Researcher: A tryptophan, set among other aromatic side chains and several acidic ones, marks this site on the bacterial protein VacJ. The design is an 82-residue minibinder.

Target sequence: MGKNTMLQYYENLKRTALVLKPKQPFLDWLLSVEPGEDFLDELKDGDVYLLSGYEEVSQMQNWLKRNFDSIFTDQLNNWYTDEALWPQNRTMEMFNEWFEYSLCTTILDTQKGRIEKA

Starting binder sequence: VADSDLEYIDTDVTVLIDDGGRKRTEIVRVRRPKVSSLRRIAKKALKWVLENIPLGDGAEIHVIVEDEETGEIYRRYVKIVV

The predicted pose of the binder on its target:
């Protein structure tokens, strides 16, 4: 075997992941609140939410259907804490329009040591 | 809420920089809506630093924002990768 490197990873995480990035409607909302600001760098990044250790993507989809507004409002609150500024009547359909996301049942940690919470 | 435009205030953000062992403190004044989250205020200060202060590869930045009304503190650590 002429392999030069082998990736090693640690599997002690009993979690699944929701990987989420804002889409243009979210940025349009930011611009509606602060016209003239430059939010381009915000499109390049996203957030990862660690969920329970679901075994199937369908379980994660069900969780999201029931809990999408908790994610939506967390995203809004990370920008503006005045709820009067938030879009109202938030639905799962709106969530799908405002966010691009992936549901991942497997998290592979390539680093030694524990993940510490700050 | 419907009767008022966004109230804008100035907030001083402490930015600690370690650039190759050269340590300095910058105070970045951020004009922002009063309702902005501390996380957003920190991002604005960081953007200003990255645009206005030349920093080398591996420089470390620690941004500290305090909400003077509540005493809450938000901290963000960044390492420059060129």
């Amino acid at each position: 075997m002429g392999k030069n490197t082998m990736l090693q990873y640690y599997e002690n995480l009993k979690r699944t992941a929701l990987v989420l990035k804002p889409k243009q409607p979210f940025l349009d909302w930011l611009l509606s609140v602060e016209p003239g600001e430059d939010f381009l760098d915000e499109l390049k990044d996203g957030d990862v939410y660690l969920l329970s250790g679901y075994e199937e993507v369908s379980q994660m989809q069900n969780w999201l259907k029931r809990n999408f507004d908790s994610i939506f409002t967390d995203q809004l609150n990370n920008w503006y804490t005045d709820e009067a500024l938030w879009p109202q009547n938030r639905t799962m359909e709106m969530f799908n329009e405002w966010f691009e996301y992936s549901l991942c049942t497997t998290i592979l940690d390539t680093q030694k040591g524990r993940i510490e919470k700050a | 809420v419907a009767d008022s435009d966004l109230e804008y205030i100035d907030t001083d953000v402490t930015v600690l920089i370690d650039d190759g062992g050269r340590k300095r403190t910058e105070i970045v004044r951020v004009r922002r809506p009063k309702v902005s989250s501390l996380r957003r205020i920190a991002k604005k200060a960081l953007k200003w630093v990255l645009e206005n202060i030349p920093l080398g590869d591996g420089a470390e930045i620690h941004v500290i924002v305090e909400d003077e009304e509540t005493g809450e503190i938000y901290r963000r650590y960044v390492k420059i990768v060129v």

How should I read the trials?

Modeller: Every structure is modelled, and every verdict on binding is a prediction drawn from it, not a measurement. Each trial makes one substitution in the incumbent, the best binder so far, and is compared with it.

Researcher: Start with K47I, in the binder's helix. What does Lys47 touch?

Modeller: The starting design cannot be placed reliably on VacJ, so its contacts are unknown. The variant ranks worse. Its placement is also uncertain, leaving no structural explanation.

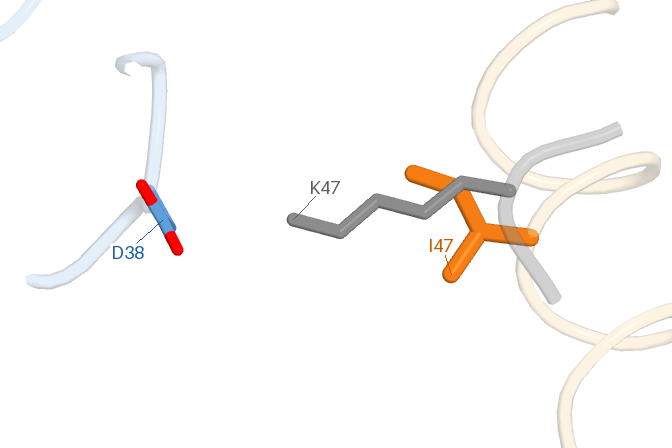
K47I near target Asp38, with the old side chain gray, the new one orange and target residues blue. Throughout, dashed lines are the polar contacts of just the one model drawn; the description keeps to bonds found in a majority of the models.

Researcher: What about L6I, in a loop near the binder's amino terminus?

Modeller: Leu6 likewise has no contacts to trust. This variant is predicted to bind far better and becomes the incumbent. It has a credible position on VacJ, with Ile6 against target Leu85. Branching closer to the backbone may suit that hydrophobic surface.

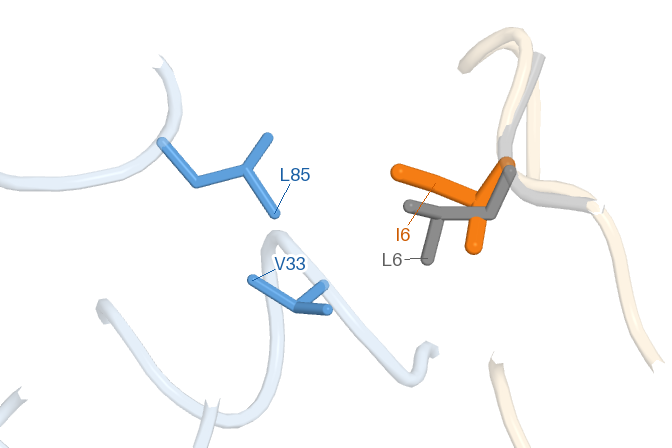
L6I with target Val33 and Leu85.

Researcher: Binder Lys44, in the helix, forms salt bridges with target Glu34 and Glu37. How does K44R fare?

Modeller: Predicted affinity decreases. Arg44 pairs with target Glu42 instead. Some polar contacts appear elsewhere, but binder Ser37 loses its packing and side-chain hydrogen bond with target Trp79. Despite keeping the charge, arginine seems to shift the interface unfavorably.

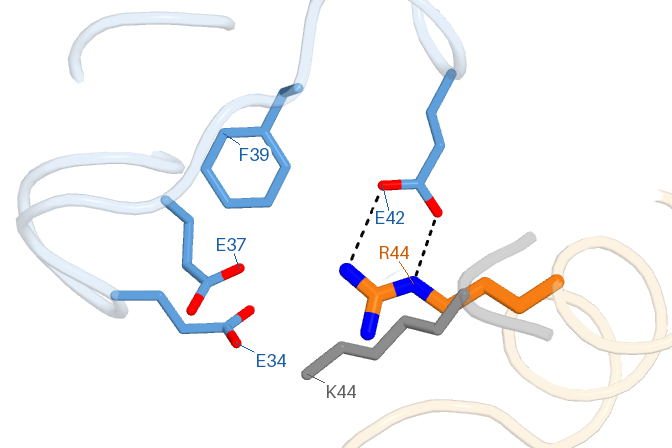
K44R with target Glu34, Glu37 and Glu42.

Researcher: Its neighbor Lys43 pairs with target Glu42 and rests against Trp79. And K43R?

Modeller: Predicted binding is essentially unchanged, so lysine stays. Arg43 keeps both contacts and adds a salt bridge to target Asp45, perhaps worth little in competition with water.

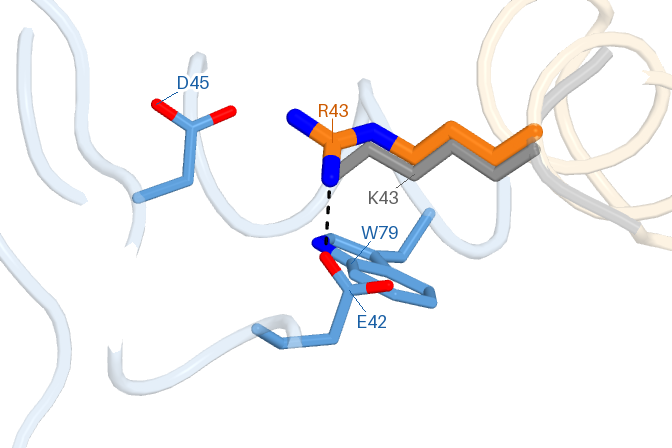
K43R with target Glu42, Asp45 and Trp79.

Researcher: Arg40, in the same helix, bridges to target Glu34 and Glu37 and lies against Phe39 and Trp79. What does R40N do?

Modeller: It ranks worse. Asn40 touches Trp79 and hydrogen-bonds to its backbone, but both salt bridges and the Phe39 contact disappear. Asparagine is probably too short to span this patch.

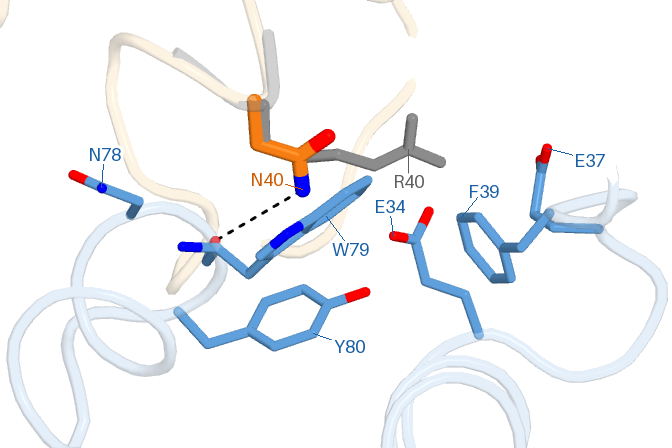
R40N with target Glu34, Glu37, Phe39 and Trp79.

Researcher: Binder Ser37, in the loop before the helix, nestles against target Asn78 and Trp79 and hydrogen-bonds to their backbones. What happens with S37I?

Modeller: Predicted binding is greatly reduced, and the binder's placement becomes unreliable. Isoleucine lacks the hydroxyl and likely crowds a spot where the two backbones meet.

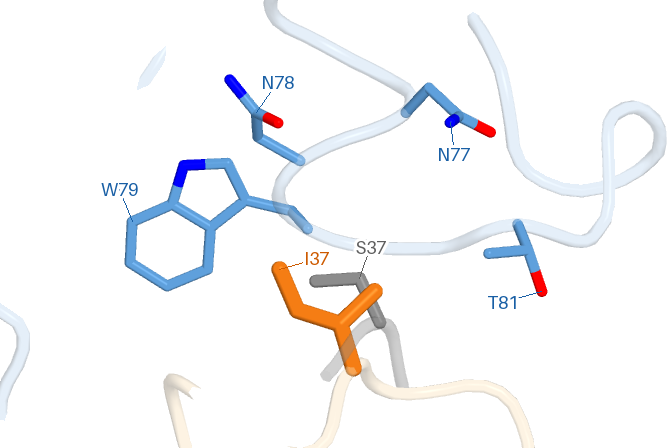
S37I with target Asn78 and Trp79.

Researcher: Back to binder Arg40, with its two salt bridges and aromatic neighbors. How does R40Y rank?

Modeller: Better, and it is carried forward. Tyr40 hydrogen-bonds to target Glu34 and lies against Glu34, Trp79 and Tyr80. Binder Tyr8 also engages Glu34. Aromatic packing and these bonds apparently outweigh the loss of several polar contacts, including the arginine's salt bridges and the one from binder Lys44 to Glu34.

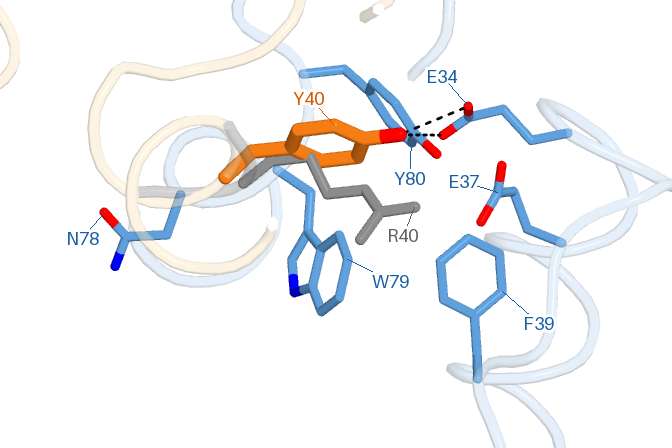
R40Y with target Glu34, Trp79 and Tyr80.

Researcher: Ser36, in the binder's loop, only grazes target Trp79 and Tyr80. What about S36F?

Modeller: It is predicted to be very damaging. No dependable complex emerges, which suggests there is no room for a ring.

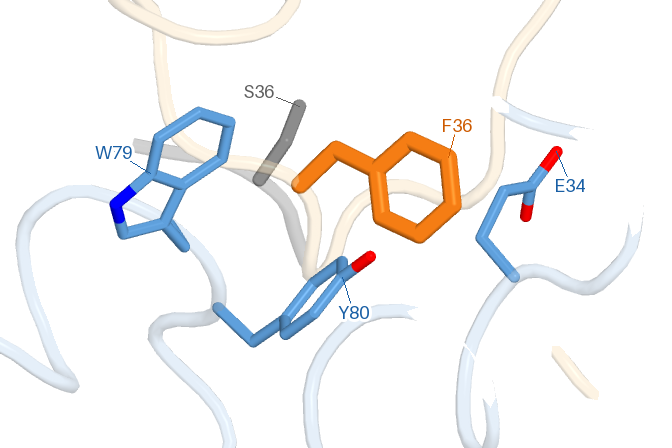
S36F with target Glu34, Trp79 and Tyr80.

Researcher: And S36A, at that same lightly touching serine?

Modeller: Predicted affinity increases, making this the incumbent. Ala36 still just brushes target Trp79 and Tyr80, while binder Tyr40 now reaches target Phe39. A small nonpolar group may sit more comfortably beside those rings than a hydroxyl does.

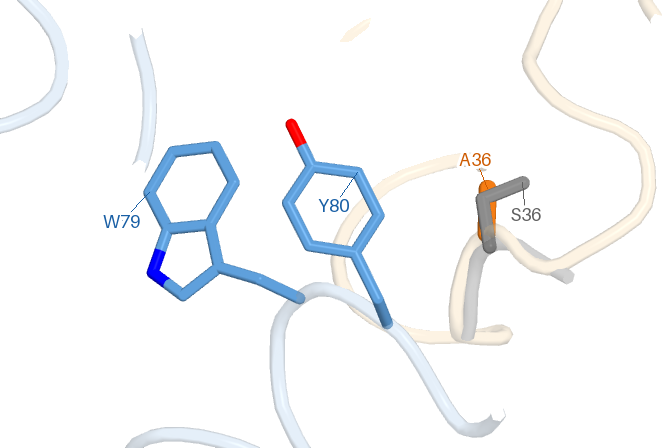
S36A with target Trp79 and Tyr80.

Researcher: Val35, in the same loop, contacts target Tyr80 and Asp82, and its backbone hydrogen-bonds to Thr81. What follows from V35R?

Modeller: The variant is predicted to bind worse. Arg35 keeps the Thr81 bonds and gains a salt bridge with Asp82, but leaves Tyr80, and binder Tyr8 stops packing against target Glu34. The nonpolar contact seems more valuable than the added charge pair.

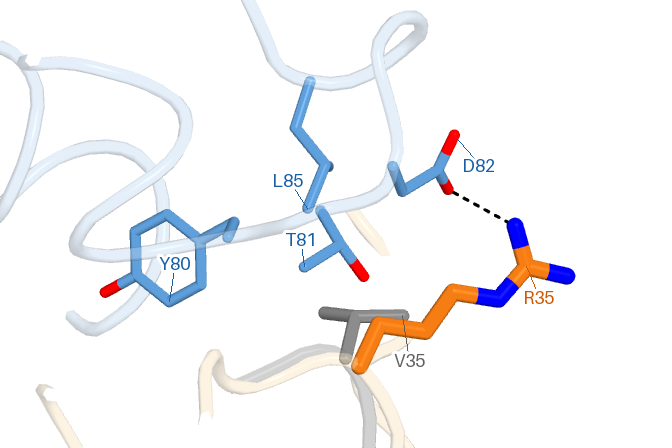
V35R with target Tyr80, Thr81 and Asp82.

Researcher: Binder Ser37 still bonds to target Asn78 through its hydroxyl and to Trp79 through its backbone. How does S37K do?

Modeller: It ranks far worse, with no trustworthy arrangement of the two chains. As with isoleucine, the likely cause is extra bulk combined with the missing hydroxyl.

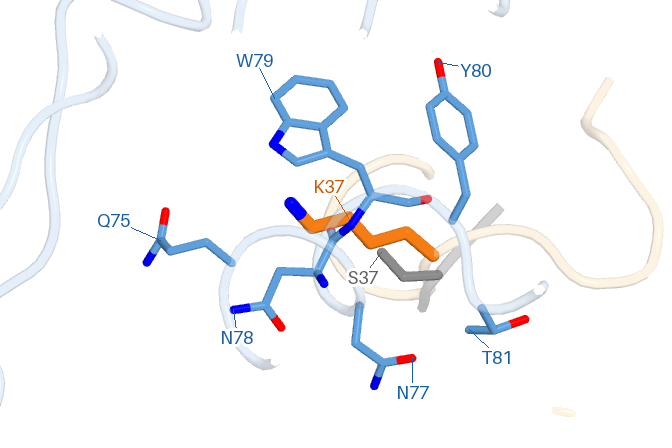
S37K laid onto the earlier design's pose, with target Asn77, Asn78 and Trp79.

Researcher: Ser4, in the binder's amino-terminal loop, skims target Val33 and Pro35. What does S4W bring?

Modeller: It ranks about the same and is not kept. Trp4 lies against target Val33 and Leu85, but this added contact, perhaps too peripheral, brings no evident benefit.

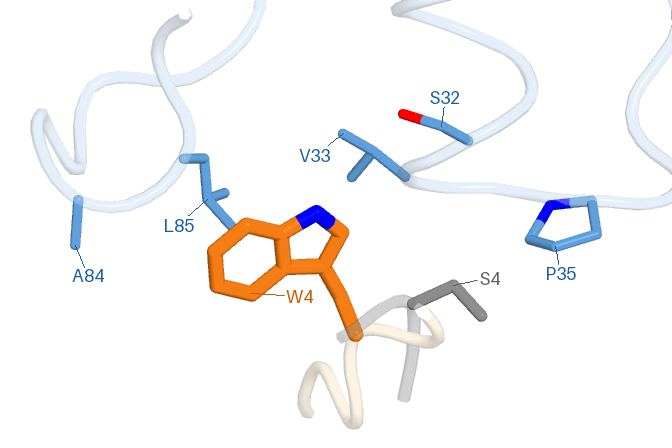
S4W with target Val33, Pro35 and Leu85.

Researcher: Binder Ala36 makes only glancing contact with target Trp79 and Tyr80. What about A36I?

Modeller: Predicted affinity decreases sharply, and the binder can no longer be positioned with confidence. Together with phenylalanine, this points to a size limit. A residue with little contact need not have spare room around it.

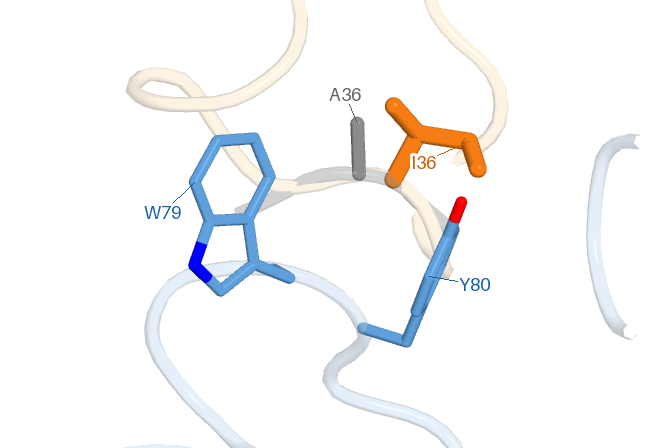
A36I with target Trp79 and Tyr80.

Researcher: Arg39, in the binder's helix, forms a salt bridge with target Asp47 and leans on Asn78. How does R39L compare?

Modeller: Predicted binding is reduced. Leu39 retains the Asn78 contact but cannot pair with Asp47, so the charge probably matters here.

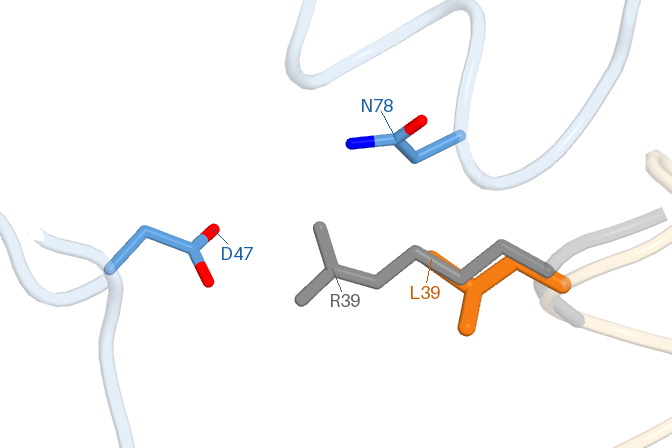
R39L with target Asp47 and Asn78.

Researcher: Binder Tyr40 bonds to target Glu34 and touches it along with Phe39, Trp79 and Tyr80. What is the effect of Y40H?

Modeller: It ranks worse. His40 keeps all of these except Phe39. Binder Tyr8 lets go of Glu34, although binder Lys44 regains its salt bridge there. The smaller ring likely fills the patch less well.

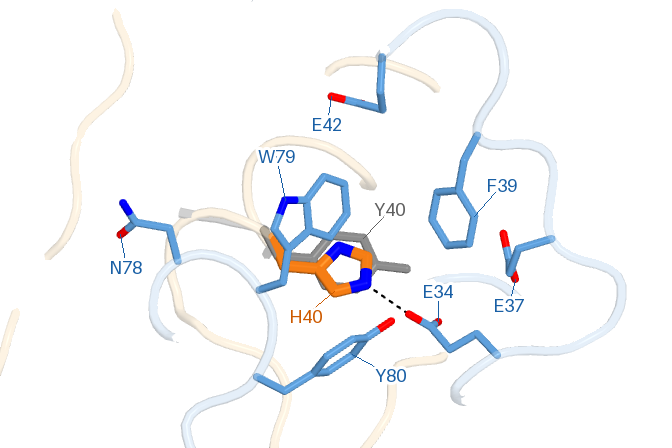
Y40H with target Glu34, Phe39, Trp79 and Tyr80.

Researcher: Return to binder Ser4, at the fringe of target Val33 and Pro35. And S4D?

Modeller: The substitution is predicted to be tolerated, without a gain, so serine remains. Asp4 makes no lasting contact with VacJ. As with tryptophan, the position appears to contribute little.

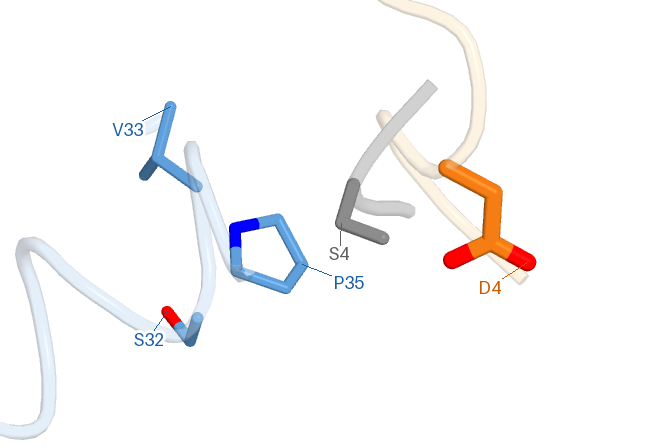
S4D with target Ser32, Val33 and Pro35.

Researcher: What about Y40N, replacing the binder tyrosine that spans target Glu34 and the three aromatics?

Modeller: It is predicted to bind far worse. Asn40 contacts only target Trp79, hydrogen-bonding to its backbone. Binder Tyr8 loses Glu34, and binder Lys44 switches from target Glu37 to Glu34. Again, a short side chain seems unable to cover the patch.

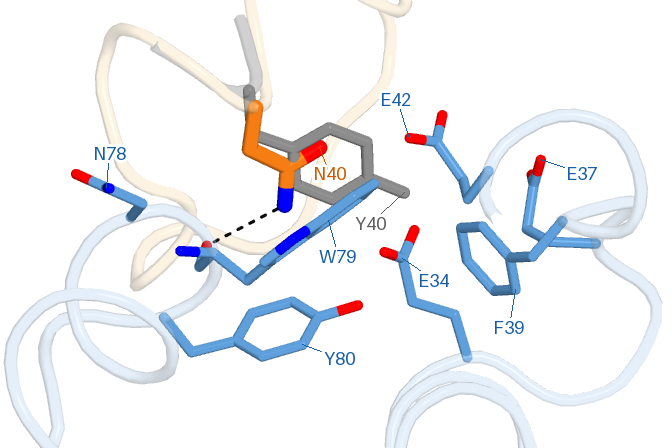
Y40N with target Glu34, Glu37, Phe39, Trp79 and Tyr80.

Researcher: Val65, in the binder's third strand, has no consistent contact with VacJ. What does V65A do?

Modeller: Predicted binding is about unchanged, and the incumbent stays. Ala65 is also away from the target, which probably explains the indifference.

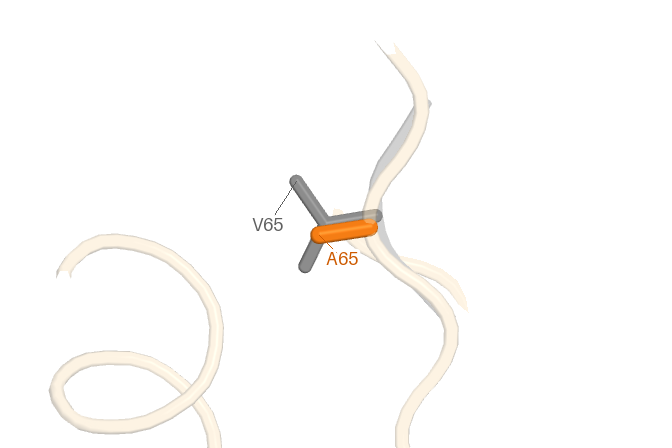
V65A, with no target residue close enough to be drawn.

Researcher: Which design ranks best overall?

Modeller: The one carrying L6I, S36A and R40Y. It is predicted to bind far better than the start, with a confidently modelled interface. In this complex, binder Ile6 lies against target Val33 and Glu34 rather than Leu85.

Final binder sequence: VADSDIEYIDTDVTVLIDDGGRKRTEIVRVRRPKVASLRYIAKKALKWVLENIPLGDGAEIHVIVEDEETGEIYRRYVKIVV

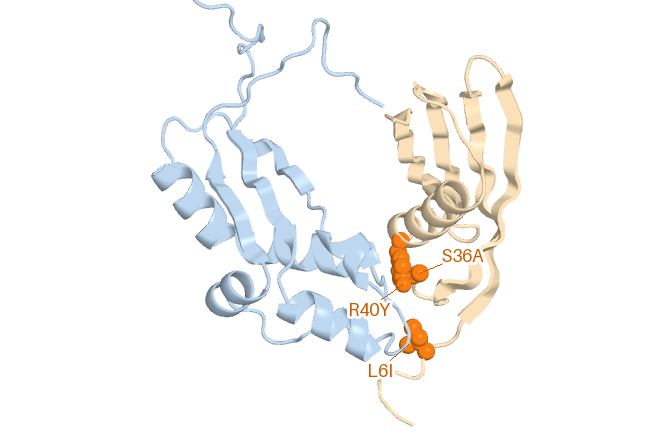
The whole final complex, with the target pale blue, the binder pale orange and the side chains that differ from the start as orange spheres.

Researcher: So what does VacJ want from a binder?

Modeller: The predictions favor a compact loop laid closely along target Asn78 to Asp82. On the binder, that means valine at 35 against target Tyr80, a tiny side chain at 36, preferably alanine, and serine at 37 to hydrogen-bond to the target backbone.

At binder position 40 they favor a large side chain that reaches target Glu34 while packing among the aromatics, with tyrosine the best of those tried. Binder Ile6, Tyr8 and Pro33 also gather around Glu34, and isoleucine at 6 ranks far above leucine. Positive charge is favored in particular places, with binder Arg39 facing target Asp47 and binder Lys44 facing target Glu37.

The predictions argue against bulk at binder positions 36 and 37, smaller residues at 40, leucine at 39, and arginine at 35 or 44. The substitutions tried at 4, 43 and 65 make little difference, so an extra contact alone is no reason to expect tighter binding.